Editing a nanobody against ribosomal protein S18

The target is 30S ribosomal protein S18 from Ignicoccus, possibly a single domain of it: MLSHIILHYDTSIVALIGDEIVGYAFSAVEVKRGKRCIHLLNIAVDPKFQGIGIGKAMLERIVEIACEKGIDCIVLEVSVANQRAIKFYEANGFKKVDLLKNYYPWGEDAYLMIRNIVKCRA

The starting binder is a nanobody of 122 residues: QVQLQESGGGLVQAGGSLRLSCAASGTTSNIVMMGWYRQAPGKEREFVATINNDGSTNYADSVKGRFTISRDNAKNTVYLQMNSLKPEDTAVYYCAVLRLIRGPRPRLQLYWGQGTQVTVSS

Co-folded model of the target and the binder:
Amino acid sequence: MLSHIILHYDTSIVALIGDEIVGYAFSAVEVKRGKRCIHLLNIAVDPKFQGIGIGKAMLERIVEIACEKGIDCIVLEVSVANQRAIKFYEANGFKKVDLLKNYYPWGEDAYLMIRNIVKCRA
Amino acid sequence: QVQLQESGGGLVQAGGSLRLSCAASGTTSNIVMMGWYRQAPGKEREFVATINNDGSTNYADSVKGRFTISRDNAKNTVYLQMNSLKPEDTAVYYCAVLRLIRGPRPRLQLYWGQGTQVTVSS
């Protein structure tokens, strides 16, 4: 987690209570078909603190970063079996746009999900 | 360096109502979420309700339809209107604030208040 933050510091964020990490999101900028996107590589919130909006707050910060950088979208992959994560992303403006067959090493499929950046805060 | 001041707790008969308030002071820039947790004797602290900057809300299933969260952004104050109170709502209620810390190492920081006692008698 710490080493990943160092590698992706400008598009990543952590959530803390005191000095304890209770959530993180890390991402990197990619170019897909002439469109710059932030690739959300991982997002996690400590189970004790889930359901309260920390994940949403981290996503909204990443949207803010996208706006600051002139980036067109946020993209991610999620296991088709992970219904909780899918519902979380759909509630936060992501849509399924593709099915990636055998995406994981163990053969599981993933959805490709995208949130387009169409308006930024003034 | 956020200071949280809760008020509005007390003793109430079952079926009654209370309104909790929590004012945030100190370094209050970039508060992205405010909310309430509670802790009953012998139990772990549990989520009650949150409200984000965009006005979106989240409620624990046990309080949906009975509790209403709101905030006054100008005062950095969050409110919890608690109706149809039950003895199982008896707990210390804690204000929570999630703040985005900007700068070279941005992060989300969660702060707790000291708590206010709510006691619901049968």
């Amino acid at each position: 987690m710490l080493s990943h933050i160092i590698l992706h510091y400008d598009t990543s964020i952590v959530a803390l209570i005191g000095d304890e990490i209770v959530g993180y999101a890390f991402s990197a900028v990619e170019v897909k078909r002439g469109k710059r996107c932030i690739h959300l590589l991982n997002i996690a919130v400590d189970p004790k603190f889930q359901g309260i909006g920390i994940g949403k707050a981290m996503l909204e910060r990443i949207v803010e970063i996208a706006c600051e950088k002139g980036i067109d979208c946020i993209v991610l992959e999620v296991s088709v079996a992970n219904q909780r994560a899918i519902k979380f992303y759909e509630a936060n403006g992501f849509k399924k746009v593709d099915l990636l067959k055998n995406y994981y090493p163990w053969g599981e499929d993933a959805y490709l999900m995208i949130r387009n950046i169409v308006k930024c805060r003034a | 360096q956020v200071q949280l001041q809760e008020s509005g707790g007390g003793l109430v008969q079952a079926g009654g109502s209370l309104r909790l308030s929590c004012a945030a002071s100190g370094t209050t820039s970039n508060i992205v979420m405010m909310g309430w947790y509670r802790q009953a004797p012998g139990k772990e602290r549990e989520f009650v309700a949150t409200i984000n900057n965009d006005g979106s809300t989240n409620y624990a299933d046990s309080v949906k339809g009975r509790f209403t969260i709101s905030r006054d952004n100008a005062k950095n104050t969050v409110y919890l209107q608690m109706n149809s109170l039950k003895p199982e709502d008896t707990a210390v209620y804690y204000c929570a604030v999630l703040r985005l810390i900007r700068g070279p190492r941005p992060r989300l920081q969660l702060y707790w208040g000291q708590g206010t006692q709510v006691t619901v008698s049968s």

The site on the target includes a largely hydrophobic strand from Ile13 to Ile17, a loop from Lys48 to Gly53, and a helix carrying Ile54, Lys56, Ala57, Met58, Arg61 and Glu64. The binder's CDR3 runs along the strand and reaches the helix, while CDR2 and framework residues meet the region around target Ile52. Residues are numbered sequentially along each chain, not by an antibody scheme.

All structures and outcomes here are computed, and none has been tested experimentally. Each trial edits the binder and compares the result with the parent sequence, meaning the best design so far.

Trial 1. Arg105, in CDR3, makes no lasting contact with the target. What does Arg105→Val do?

Prediction: The variant ranks far lower, and no reliable binding pose emerges. Lost contacts cannot explain this. Valine branches close to the backbone and may disturb the shape of the loop.

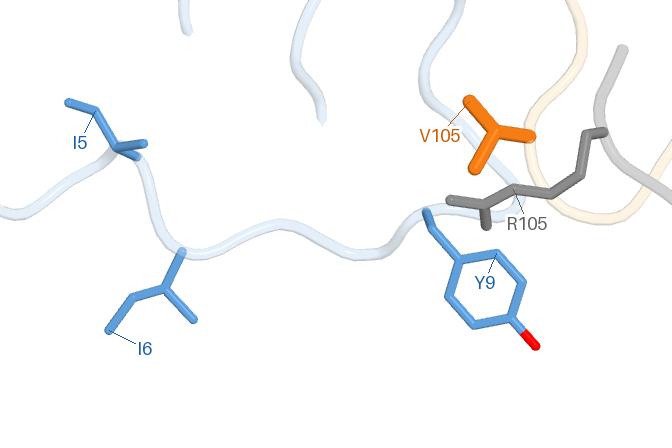
Arg105→Val near target Ile5, Ile6 and Tyr9, with the old side chain in gray, the new one in orange and target residues in blue. Only one of the repeated predictions is pictured each time, with dashes for its possible hydrogen bonds; the text follows the consensus of the predictions, so the two can differ.

Trial 2. Leu108, in CDR3, lies against target Ile13, Ala15, Ala57 and Met58, and its backbone hydrogen-bonds to those of Val14 and Leu16. How does Leu108→His fare?

Prediction: It underperforms badly in silico, leaving the placement of the binder uncertain. A polar, flat ring is probably a poor fit for the hydrophobic space between strand and helix.

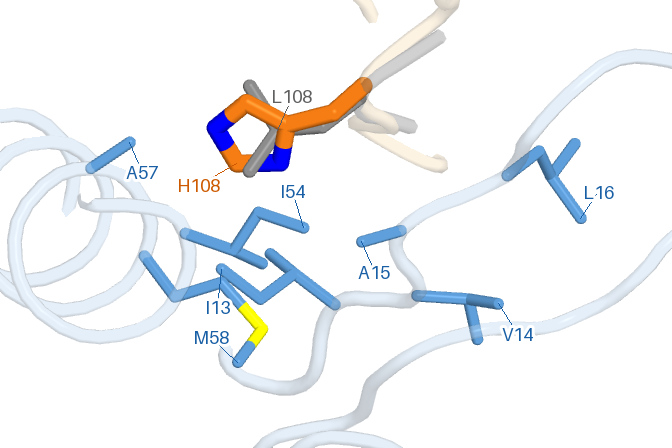
Leu108→His among target residues including Ile13, Ala15, Ala57 and Met58.

Trial 3. Gln109, in CDR3, rests on target Leu16 and hydrogen-bonds to the backbone of Gly18. What follows from Gln109→Tyr?

Prediction: The edit outperforms the parent sequence in silico and is carried forward. Tyrosine keeps the Leu16 contact without the Gly18 bond, and its ring may cover the leucine better. Elsewhere, binder Arg102, Pro106 and Trp112 gain packing against target Arg61, Ile13 and Phe49, respectively. Binder Thr50 loses its hydrogen bond to the Ile52 backbone, and binder Asp54 loses its salt bridge with Lys56.

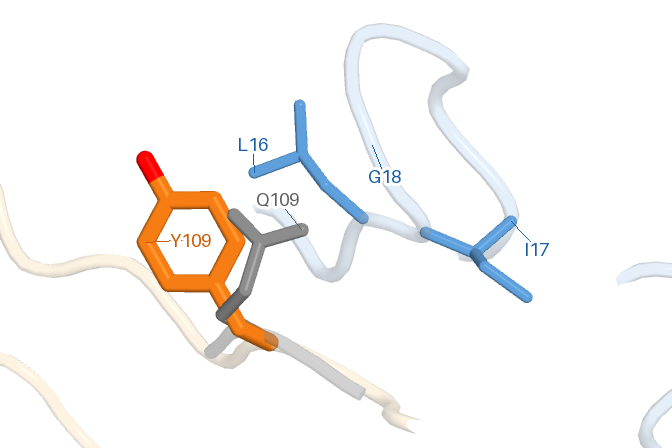
Gln109→Tyr beside target Leu16, Ile17 and Gly18.

Trial 4. In the new parent sequence, Arg105 leans on target Tyr9. What does Arg105→Val do in this setting?

Prediction: Again it ranks far lower, with no dependable pose. Valine also fares badly when there is no Tyr9 contact to lose, so an effect on the loop or its charge is the likelier explanation.

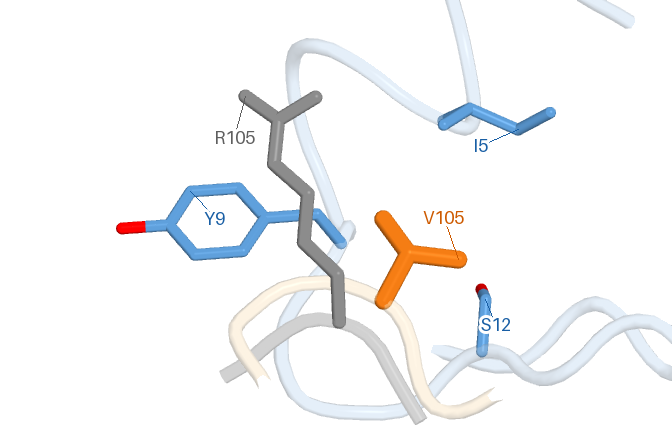
Arg105→Val near target Ile5, Tyr9 and Ser12.

Trial 5. Arg107, in CDR3, lies across target Val14 and Leu16. How does Arg107→Ile compare?

Prediction: It ranks far below the parent sequence, and the binder finds no convincing position. Hydrophobic neighbors do not guarantee that a hydrophobic replacement will suit. Arginine's long stem may cover these residues while its charged tip stays in water, an arrangement isoleucine cannot copy.

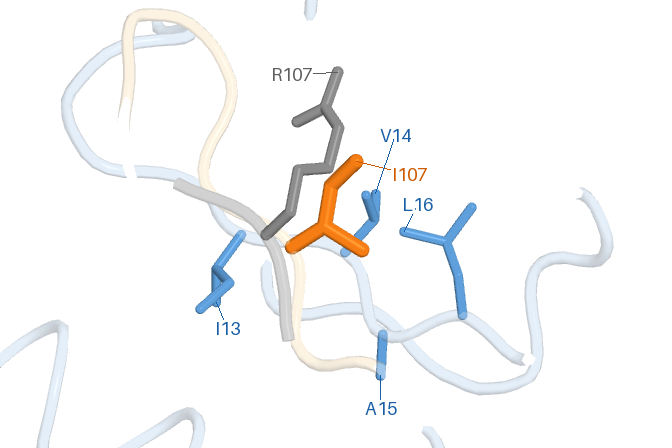
Arg107→Ile, laid onto the parent's pose, beside target Ile13 through Leu16.

Trial 6. Arg102, in CDR3, forms a salt bridge with target Glu64 and sits against Arg61, which carries the same charge. What happens with Arg102→Tyr?

Prediction: The variant strongly underperforms in silico, and its pose is unresolved. Tyrosine removes the neighboring positive charge but cannot form the salt bridge, which suggests that pairing with Glu64 matters more than repulsion from Arg61.

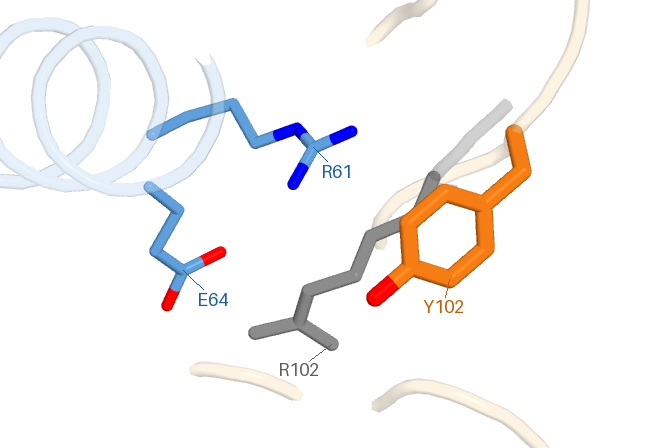
Arg102→Tyr beside target Arg61 and Glu64.

Trial 7. Leu110, in CDR3, touches target Ile17, Phe49 and Ile52 and makes a backbone hydrogen bond with Leu16. What is the effect of Leu110→Phe?

Prediction: A much lower rank, with no trustworthy model of the complex. Phenylalanine is still hydrophobic, so size or shape is the likely problem. Its rigid ring may crowd the pocket and strain the backbone pairing.

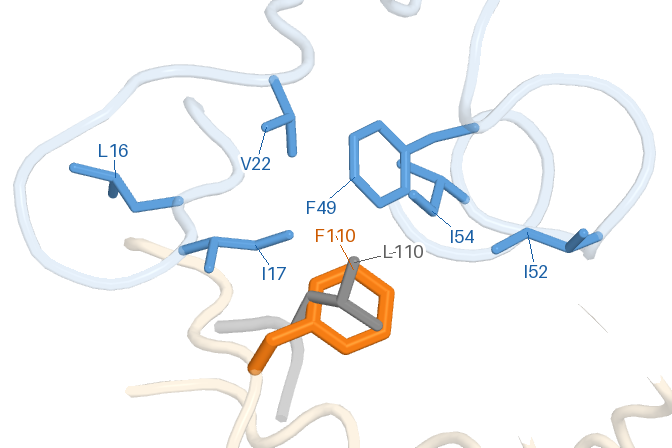
Leu110→Phe among target residues including Leu16, Ile17, Phe49 and Ile52.

Trial 8. Val32, in CDR1, only grazes target Ala57. What comes of Val32→Ala?

Prediction: The design ranks far lower and has no reliable pose. So light a contact hardly accounts for this, and valine may instead support the binder's own loops.

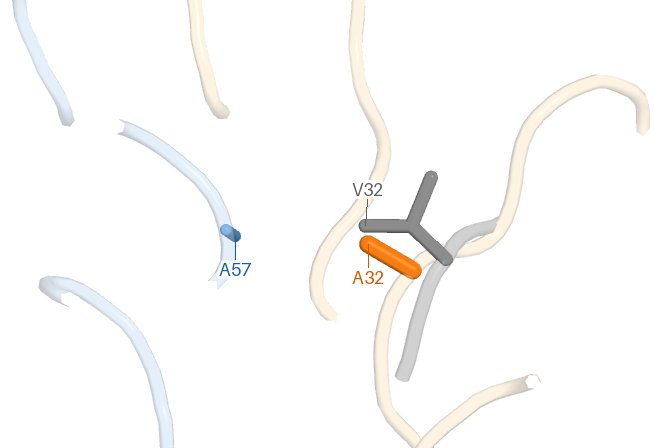
Val32→Ala near target Ala57.

Trial 9. Leu108 now nestles against target Ala15, Ile54 and Ala57, with its backbone still paired to Val14 and Leu16. How does Leu108→Glu perform?

Prediction: It underperforms by a wide margin in silico, with no settled binding position. Burying a charge among nonpolar side chains is costly. Together with the histidine result, this suggests that the pocket needs a hydrophobic occupant.

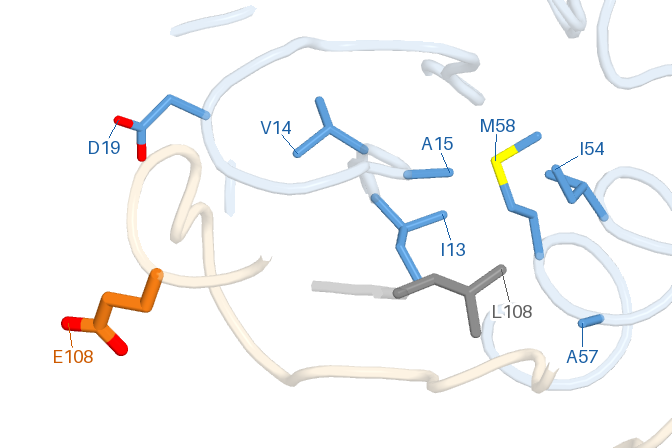
Leu108→Glu, laid onto the parent's pose, near target residues including Ala15, Ile54 and Ala57.

Trial 10. Tyr109 rests on target Leu16. What happens when Tyr109→Phe removes its hydroxyl group?

Prediction: The variant ranks lower, so tyrosine stays. Phenylalanine also rests on Leu16, and the contacts do not explain the difference. A polar tip may suit an edge of the interface that is open to water.

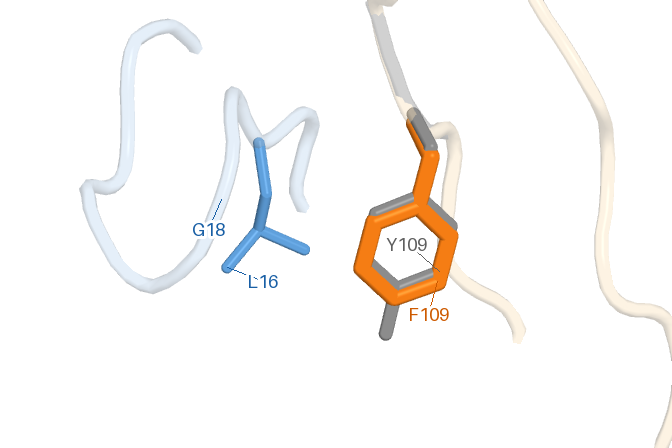
Tyr109→Phe beside target Leu16 and Gly18.

Trial 11. Met33, in CDR1, just brushes target Ile52. What does Met33→Ala bring?

Prediction: It ranks far higher and becomes the parent sequence. Alanine also touches Ile52 only lightly, and the gains appear in CDR2. Binder Thr50 recovers its hydrogen bond to the Ile52 backbone, while Asn52 packs against target Lys56 and Asp54 again forms a salt bridge with it. The smaller side chain may give CDR2 room to settle onto the target.

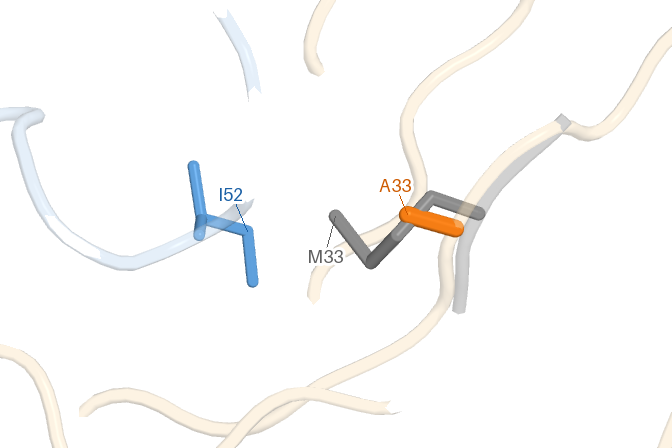
Met33→Ala near target Ile52.

Trial 12. Leu100, in CDR3, presses against target Arg61. How does Leu100→Ala turn out?

Prediction: The edit heavily underperforms in silico. Alanine keeps no steady hold on the target, and nearby packing shifts. Binder Leu98 loses target Ile52 and Gly53, Leu108 trades Ile54 for Met58, and Leu110 gains Ile52. Leucine probably both covers the nonpolar stem of Arg61 and braces CDR3.

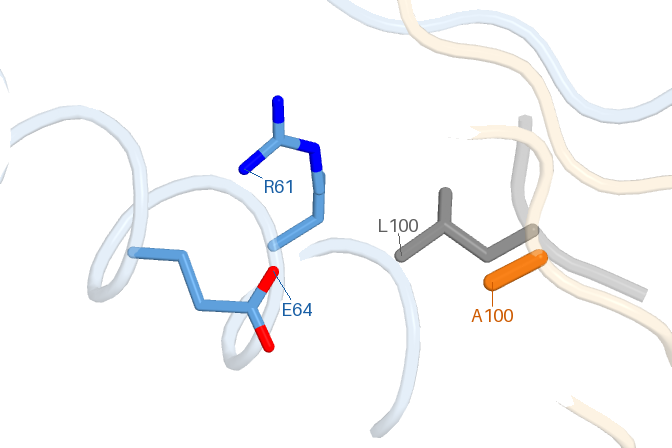
Leu100→Ala near target Arg61 and Glu64.

Trial 13. Pro106, in CDR3, sits against target Ile13. What results from Pro106→Ser?

Prediction: Serine outperforms proline in silico, and the edit joins the parent sequence. In place of the Ile13 contact, it packs against target Arg61 and hydrogen-bonds to it. A small polar residue suits an arginine neighbor, and a freer backbone may help it get there.

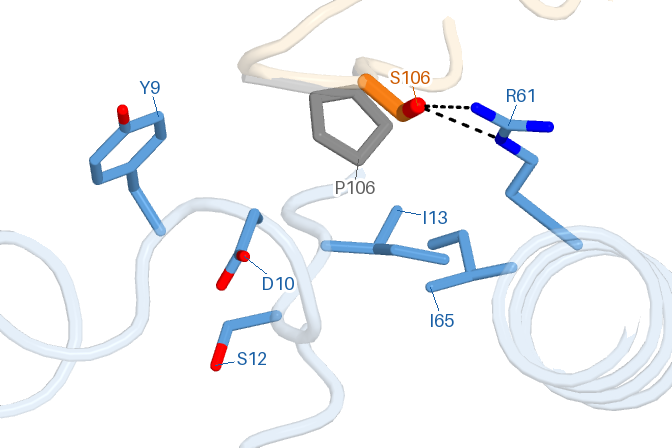
Pro106→Ser near target residues including Tyr9, Ile13 and Arg61.

Trial 14. Binder Ser56, in CDR2, makes only glancing contact with target Lys56. Where does Ser56→Asn rank?

Prediction: About level with the parent sequence, which is retained. Asparagine has no persistent target contact. Binder Tyr37 gains a hydrogen bond to the backbone of target Gln50, while Asn52 and Asp54 lose their contacts with Lys56 and Leu98 loses Ile52. These changes may offset one another, or matter little.

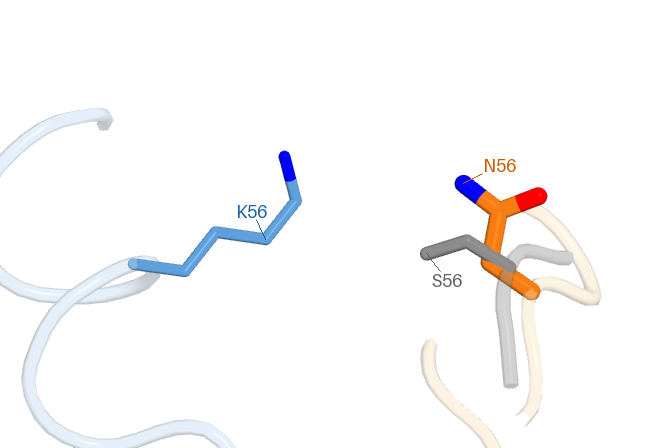
Ser56→Asn near target Lys56.

Trial 15. Leu98, in CDR3, covers target Ile52, Gly53 and Ile54. What does Leu98→Ser do?

Prediction: It ranks much lower. Serine scarcely reaches Ile52 and Ile54, so this short, polar side chain probably leaves a gap over a hydrophobic patch.

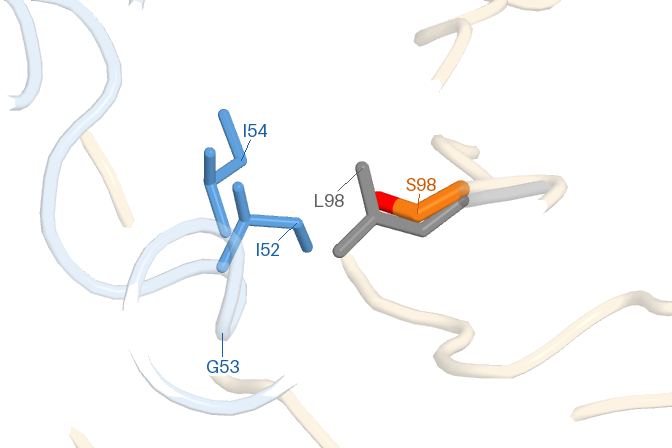
Leu98→Ser beside target Ile52, Gly53 and Ile54.

The best design carries Gln109→Tyr, Met33→Ala and Pro106→Ser. It ranks far higher than the starting binder, and its interface is predicted with confidence.

Its sequence is: QVQLQESGGGLVQAGGSLRLSCAASGTTSNIVAMGWYRQAPGKEREFVATINNDGSTNYADSVKGRFTISRDNAKNTVYLQMNSLKPEDTAVYYCAVLRLIRGPRSRLYLYWGQGTQVTVSS

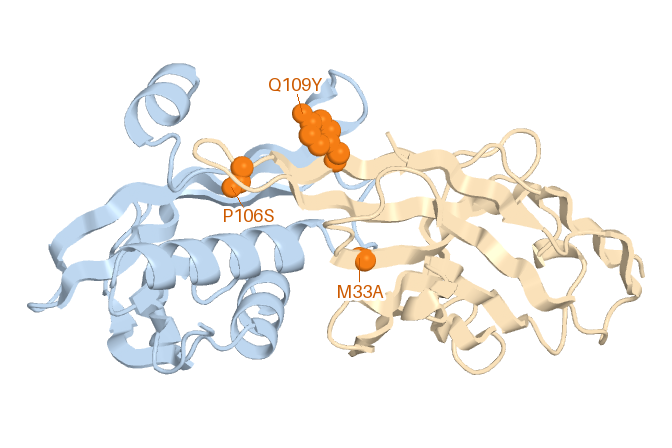
The final complex, with the target in pale blue, the binder in pale orange and side chains that differ from the start as orange spheres.

For this target, the predictions favor a CDR3 that pairs its backbone with the target strand at Val14 and Leu16 and fills the hydrophobic surfaces nearby. Leucine suits binder position 108 between strand and helix, position 110 against Ile17 and Phe49, position 98 over Ile52 to Ile54, and position 100 against Arg61. Tyrosine at 109 and the long arginine at 107 cover target Leu16.

At the polar edge, the predictions favor Arg102 opposite target Glu64 and a small hydrogen-bonding residue, serine, at 106 beside Arg61. Binder Tyr37, Phe47 and Thr50 gather around target Ile52, and a small side chain at 33 appears to help them and the rest of CDR2 settle.

The predictions argue against polar or charged residues at 108, phenylalanine at 109 or 110, shortening Leu98 or Leu100, and the uncharged replacements tried for the CDR3 arginines. Light contact alone is a poor guide to what can change, since the predictions favor keeping Val32 and Arg105 but trimming Met33.